The target is the UPF0102 protein CT2262 from Chlorobaculum tepidum: MNAPQWLGAEGEKIAARHLAAKGYRIVARNYRFHRNEIDIIAFDGEALCFIEVKTRASLGKGHPAESVTRSKQKEIARAAAGYLASLDDPWITCRFDVIAVLALSIDERSIRKYEIEHIKAAFMVGDKG

The starting antibody Fv, with its heavy and light chains each numbered sequentially: VH: QVQLQQSGPRLVRPSQTLSLTCAISGDSSDDYVSFYSWIRQSPSRGLEWLGRTVLEDPDNNKYAVSVESRITVNPDTSRNQFTLQLNSVTPEDTALYYCARTEYYINSPSELQYWGQGTLVTVSS VL: QSALTQPASVSGSPGQSITISCTGTSSDIGRKGYVHWYQQHPDKAPKVLLYEVSKRASGVSSRFSGSKSGNTASLTISGLQAEDQADYHCQSLTSGRKWVFGGGTKLTVL

All structures and effects described here are computed predictions, and none has been confirmed by experiment.

The first variant makes heavy D30E and heavy Y105S in the starting design, the initial reference. Heavy D30 hydrogen-bonds through its backbone to target R78, and heavy Y105 rests against target K128. The pair is predicted to weaken binding and is dropped. The antibody cannot be placed reliably on the target, so no contacts explain the loss.

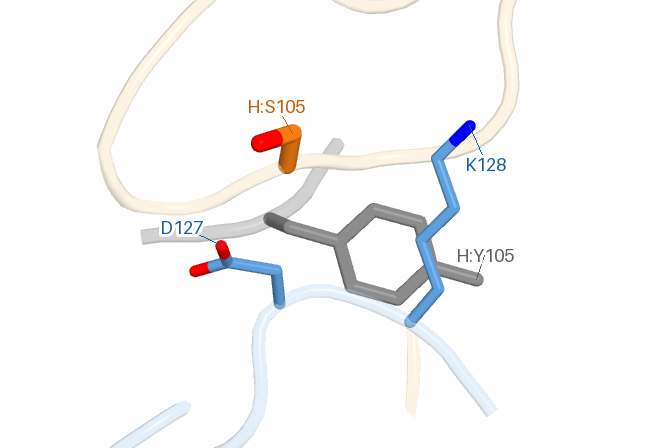
Heavy Y105S near target D127 and K128, with the old side chain gray, the new one orange and target residues blue. These views use one predicted model apiece and draw its polar contacts as dashes; a bond that most other predictions lack is treated as absent in the text.

Heavy Y105S next comes with heavy L112F and light R97Y. Heavy L112 has no consistent target contact, while light R97 hydrogen-bonds to the backbone of target L84 and L87 and lies against A85 and P90. The predicted effect is neutral, and the reference stands. Heavy S105 still reaches target K128, and light Y97 keeps the packing but loses the hydrogen bonds. Heavy I106 also loses some packing, which a new salt bridge from heavy D31 to target R78 may offset.

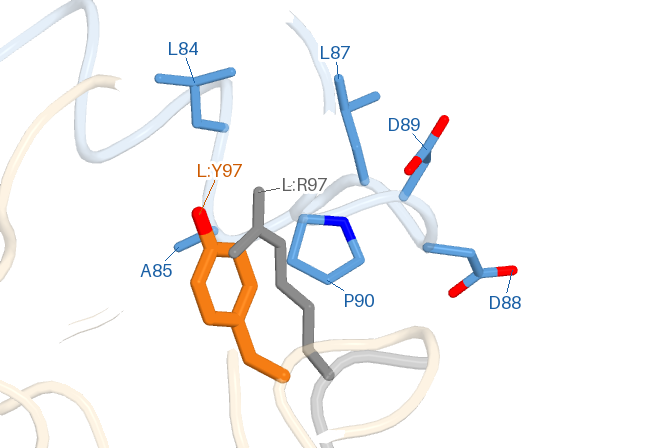
Light R97Y beside target L84, A85, L87 and P90.

Light R31W, made alone, replaces an arginine that leans on target W91. It is expected to hurt and is not kept. The modelled complex is too uncertain to read, but target D88 and D89 lie in the same loop as W91, so a flexible, positive side chain may suit it better than a bulky ring.

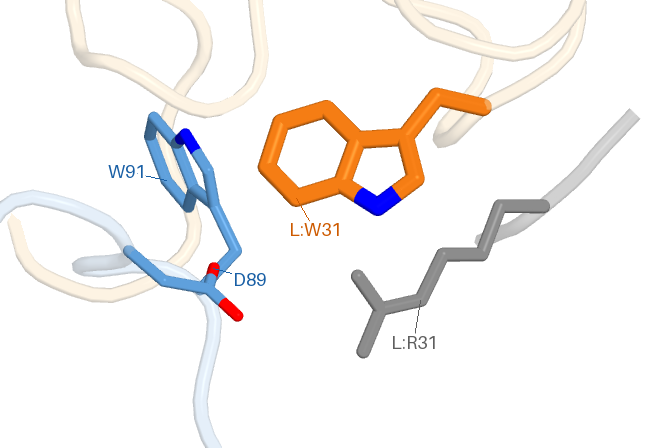
Light R31W with target D89 and W91.

Heavy D30E, heavy Y105D and light R97Y together alter the residues that meet target R78, K128 and the stretch from L84 to P90, respectively. The predicted effect is slightly negative, leaving the reference unchanged. Without a dependable binding geometry, this small loss cannot be traced to a contact.

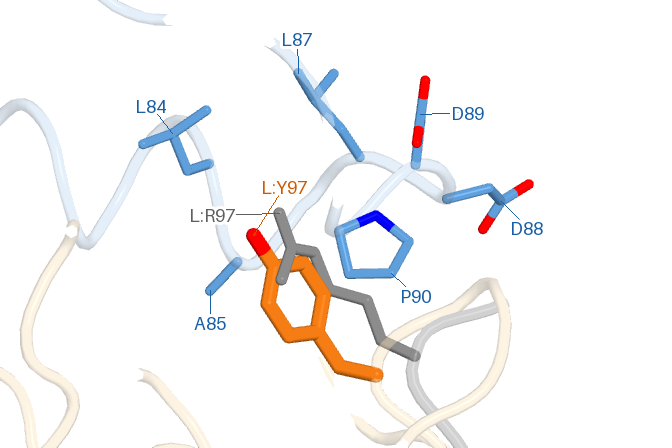
Light R97Y and target residues from L84 to P90.

Another variant combines heavy E56H, heavy Y104V and light K32T. Heavy E56 touches target H34 and forms a salt bridge with R78, heavy Y104 covers target A81 and L84, and light K32 lies against target W91. Predicted binding is essentially unchanged, and none is adopted. The histidine keeps target H34 without the salt bridge, the threonine keeps W91, and the valine makes no lasting contact. Heavy D31 switches its salt bridge from target K74 to R78 and heavy Y32 hydrogen-bonds to target K128, perhaps compensating.

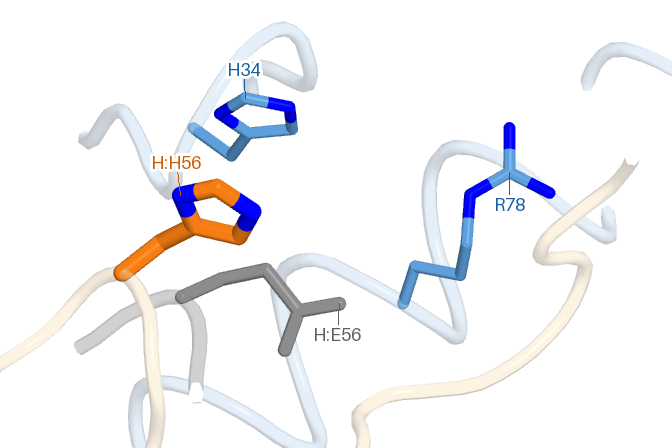
Heavy E56H near target H34 and R78.

Heavy D30W and light L93V change the aspartate whose backbone bonds to target R78 and a leucine that sits against target P90. This combination is expected to hurt and is set aside. Crowding by the tryptophan or the shorter reach of valine could be responsible, but the placement is too doubtful to tell.

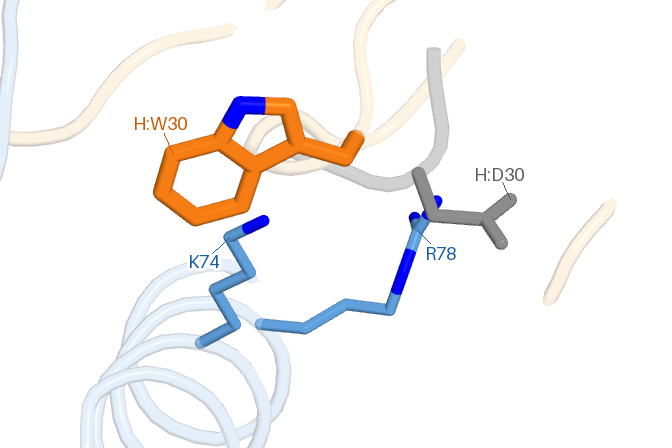
Heavy D30W near target K74 and R78, with the old binder laid onto the new pose.

Heavy V54I and heavy S110E, at positions without regular target contact, are joined by light K32Y, where the lysine touches target W91. The variant is predicted to strengthen binding greatly and becomes the reference, carrying all three substitutions forward. Heavy I54 now reaches target F33, light Y32 and light Y34 meet target P90, and heavy Y104 gains target A85. Heavy E110 stays off the target, and a few contacts go, including a backbone hydrogen bond between light G96 and target D88. Added nonpolar packing is a plausible cause, though this variant cannot divide the credit.

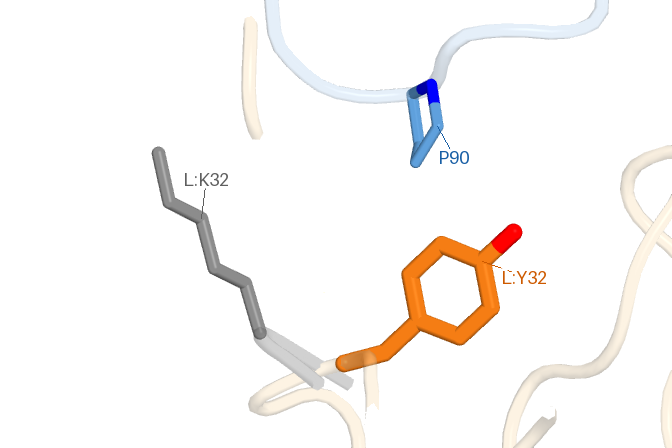
Light K32Y beside target P90, with the old binder laid onto the new pose.

Heavy E103D shortens an acidic side chain that only grazes target K128. It is expected neither to help nor to hurt, so the glutamate stays. The aspartate has no persistent partner, and gains and losses elsewhere seem to balance, suggesting that the original contact contributes little.

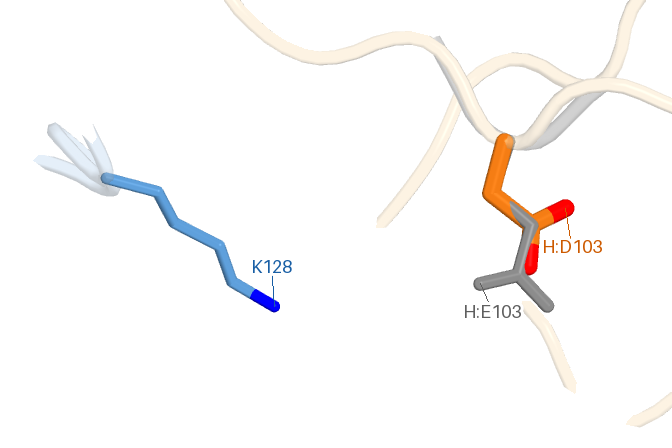
Heavy E103D with target K128.

Heavy Y104F and heavy I106V both trim the third heavy-chain binding loop, CDR-H3. In the reference, the tyrosine lies on target A81 and A85, and the isoleucine on A81, L84 and F96. The predicted effect is positive, and both substitutions enter the reference. Heavy F104 adds target L84, while heavy V106 keeps the isoleucine's partners and adds target A80, C94 and V125. The smaller valine may settle more fully into this hydrophobic patch, where the target's helix meets a strand.

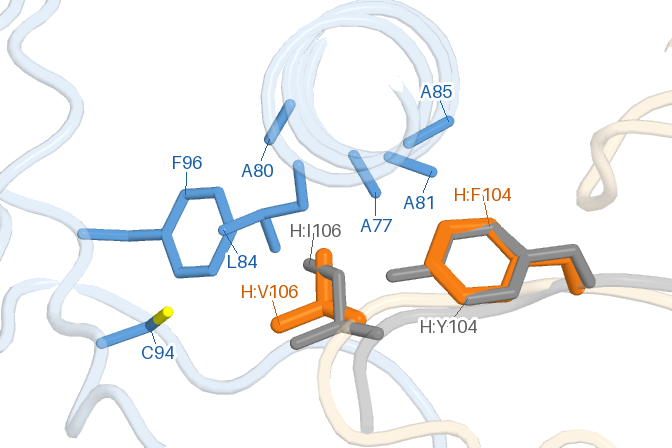
Heavy I106V and Y104F among target A80, A81, L84, A85, C94 and F96.

Heavy D30E, F35R and D57L follow. Heavy F35 rests on target A85, whereas heavy D30 and D57 just brush target R78 and F33, respectively. Binding is predicted to weaken sharply, and the variant is discarded. No trustworthy arrangement emerges, so it is only a guess that arginine's charge is unwelcome beside the nonpolar target A85.

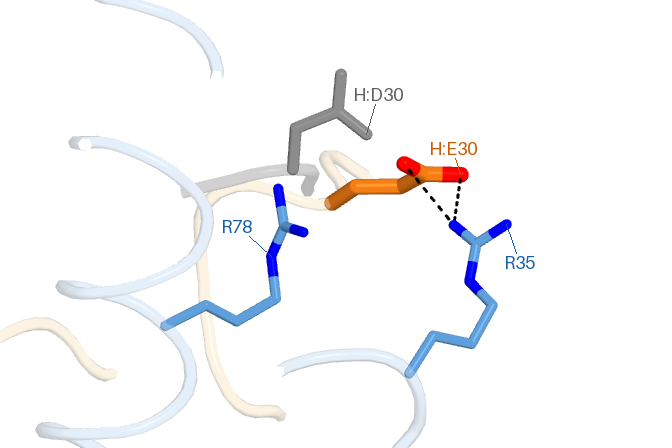
Heavy D30E near target R35 and R78.

Heavy Y105S is now combined with two reversions, heavy V106I and light Y32K. In the reference, heavy Y105 contacts target K128, heavy V106 occupies the hydrophobic patch, and light Y32 lies against target W91. The set is expected to hurt, and the reference holds. The serine merely skims target A81, the isoleucine lacks the contact with V125, and the lysine keeps W91 and adds a backbone hydrogen bond to it. Light R97 also loses its bond to target L87. Several small losses may be adding up.

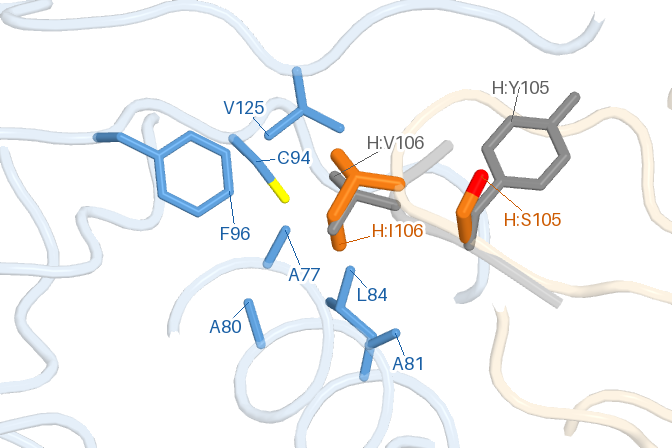
Heavy V106I and Y105S with target A80, A81, L84, C94, F96 and V125.

Heavy D30E, V33F and F35M all fall in CDR-H1. The aspartate is in marginal contact with target R78, the valine meets target F33 and A81, and the phenylalanine meets target A85. The predicted effect is negative, so none is retained. The new ring at heavy 33 adds target G82 and A85, the methionine keeps A85, and the glutamate grazes R35 and R78. Heavy F104 loses target L84, possibly through crowding, but the contacts, which mostly grow, do not clearly explain the result.

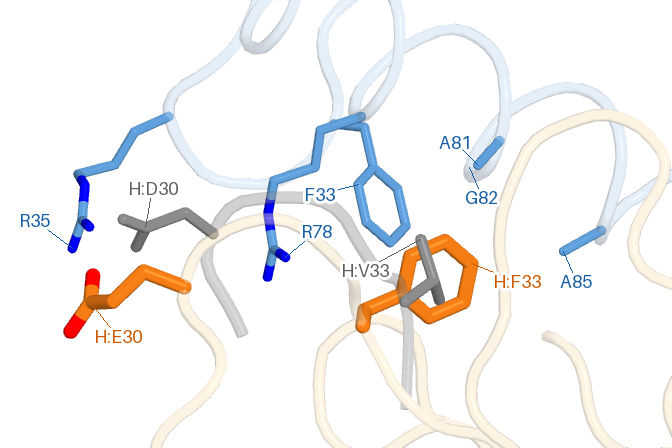
Heavy V33F and D30E with target F33, R35, R78, A81, G82 and A85.

Heavy F104Y and light Y32K restore two starting residues, replacing a phenylalanine on target A81, L84 and A85 and a tyrosine on target W91. Predicted binding stays about level, and the reference is kept. Heavy Y104 has the same partners as the phenylalanine. Light K32 holds target W91 through packing and a backbone hydrogen bond, and light R31 and S95 join it there, while light R97 loses packing against target D88. The two substitutions could each be neutral, or they could cancel.

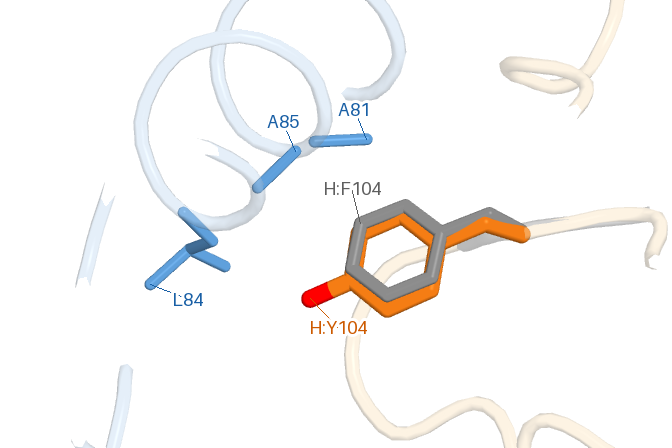
Heavy F104Y against target A81, L84 and A85.

Heavy F104Y is then made alone, adding a hydroxyl to the ring that covers target A81, L84 and A85. It is expected to help, and this variant becomes the reference. The ring's partners are unchanged and light R97 gains target P90, which leaves the hydroxyl's role unclear. Comparisons teach more here. The preceding variant differs from this one only at light 32, so tyrosine appears preferable to lysine there. With heavy 104 restored, the earlier gain from heavy Y104F and I106V can also be assigned to the valine.

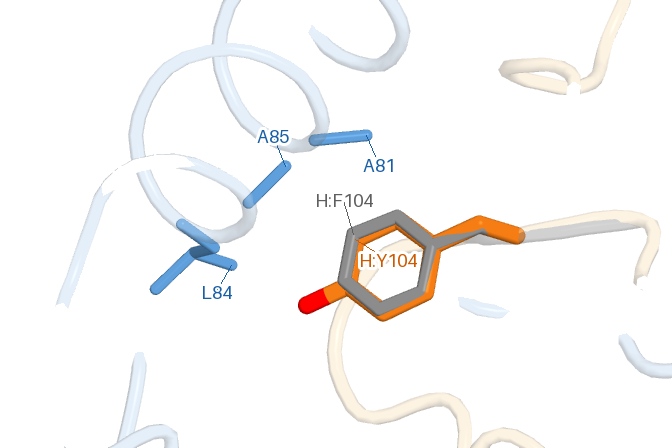
Heavy F104Y alone, with target A81, L84 and A85.

Heavy N107I replaces an asparagine that lightly touches target L84, I92 and C94, and light K55E reverses a charge with no stable target contact. The predicted effect is strongly negative, and both are rejected. The isoleucine only brushes target C94, and the glutamate finds no partner. Farther off, heavy V33 loses target A81, and heavy E56 loses target F33 and its salt bridge to R78, although other polar contacts form. This suggests a broader shift of the interface, which either substitution might cause.

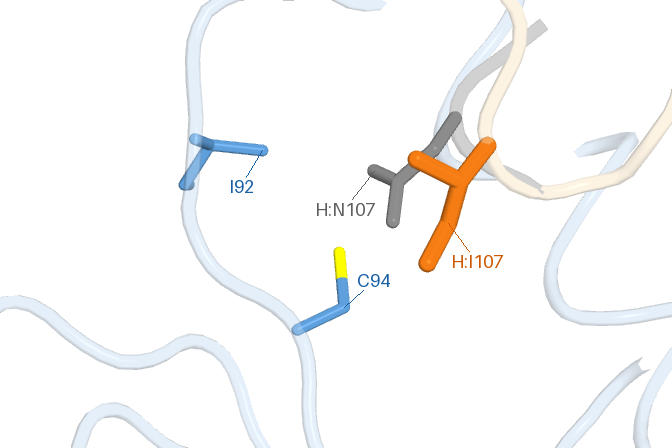
Heavy N107I near target I92 and C94.

Heavy Y105D, heavy P109G and light Y32K are made together. Heavy Y105 now lies along target G126, D127 and K128, heavy P109 has no regular partner, and light Y32 touches target W91. The variant is predicted to weaken binding substantially and is not adopted. The aspartate leaves that loop and scarcely reaches target A81, the glycine stays off the target, and the lysine keeps W91. Heavy Y104 loses target L84, and heavy V106 loses target C94 and F96. Repulsion from target D127, or a looser CDR-H3 without its proline, may disturb the hydrophobic contacts.

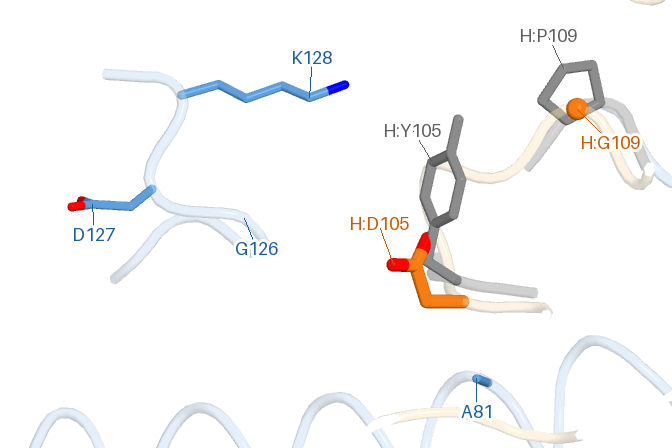
Heavy Y105D and P109G with target A81, G126, D127 and K128.

The best design overall is the reference produced by the lone heavy F104Y substitution. It differs from the start by heavy V54I, I106V and S110E and light K32Y, and it is predicted to bind far better, with a confidently modelled interface.

Its sequences are: VH: QVQLQQSGPRLVRPSQTLSLTCAISGDSSDDYVSFYSWIRQSPSRGLEWLGRTILEDPDNNKYAVSVESRITVNPDTSRNQFTLQLNSVTPEDTALYYCARTEYYVNSPEELQYWGQGTLVTVSS VL: QSALTQPASVSGSPGQSITISCTGTSSDIGRYGYVHWYQQHPDKAPKVLLYEVSKRASGVSSRFSGSKSGNTASLTISGLQAEDQADYHCQSLTSGRKWVFGGGTKLTVL

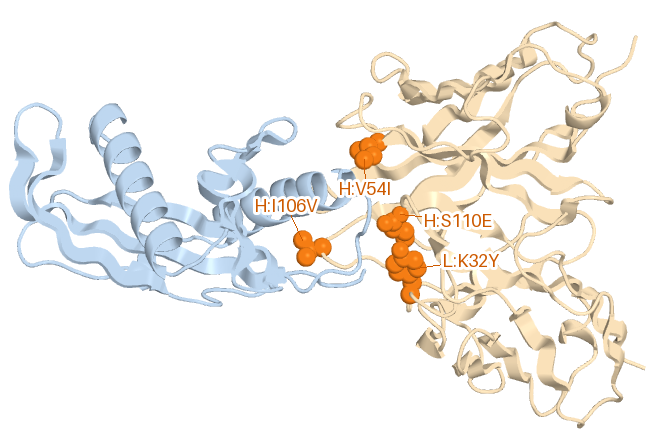
The whole final complex, with the target pale blue, the binder pale orange and side chains that differ from the start as orange spheres.

The predictions favor a binder that covers the nonpolar face of the target's helix at A80, A81, L84 and A85, together with nearby C94, F96 and V125. CDR-H3 does most of this, with valine preferred over isoleucine at heavy 106 and tyrosine over phenylalanine at heavy 104. Hydrophobic heavy V33, F35 and I54 extend the patch, and the ring of heavy Y105 lies along target G126 to K128.

At target P90 and W91, the favored design offers tyrosine at light 32, supported by light Y34 and L93, while light R97 hydrogen-bonds to the adjoining target backbone. Complementary charges surround these contacts: heavy D31 and E56 pair with target K74 and R78, and heavy K62 and light R31 with target D88 and D89.

The predictions disfavor tryptophan at light 31. They also argue for caution in replacing heavy D30, F35, Y105, N107 or P109, enlarging heavy V33, or changing the charge of heavy D57 or light K55, although those substitutions appear only in combinations and none can be blamed individually.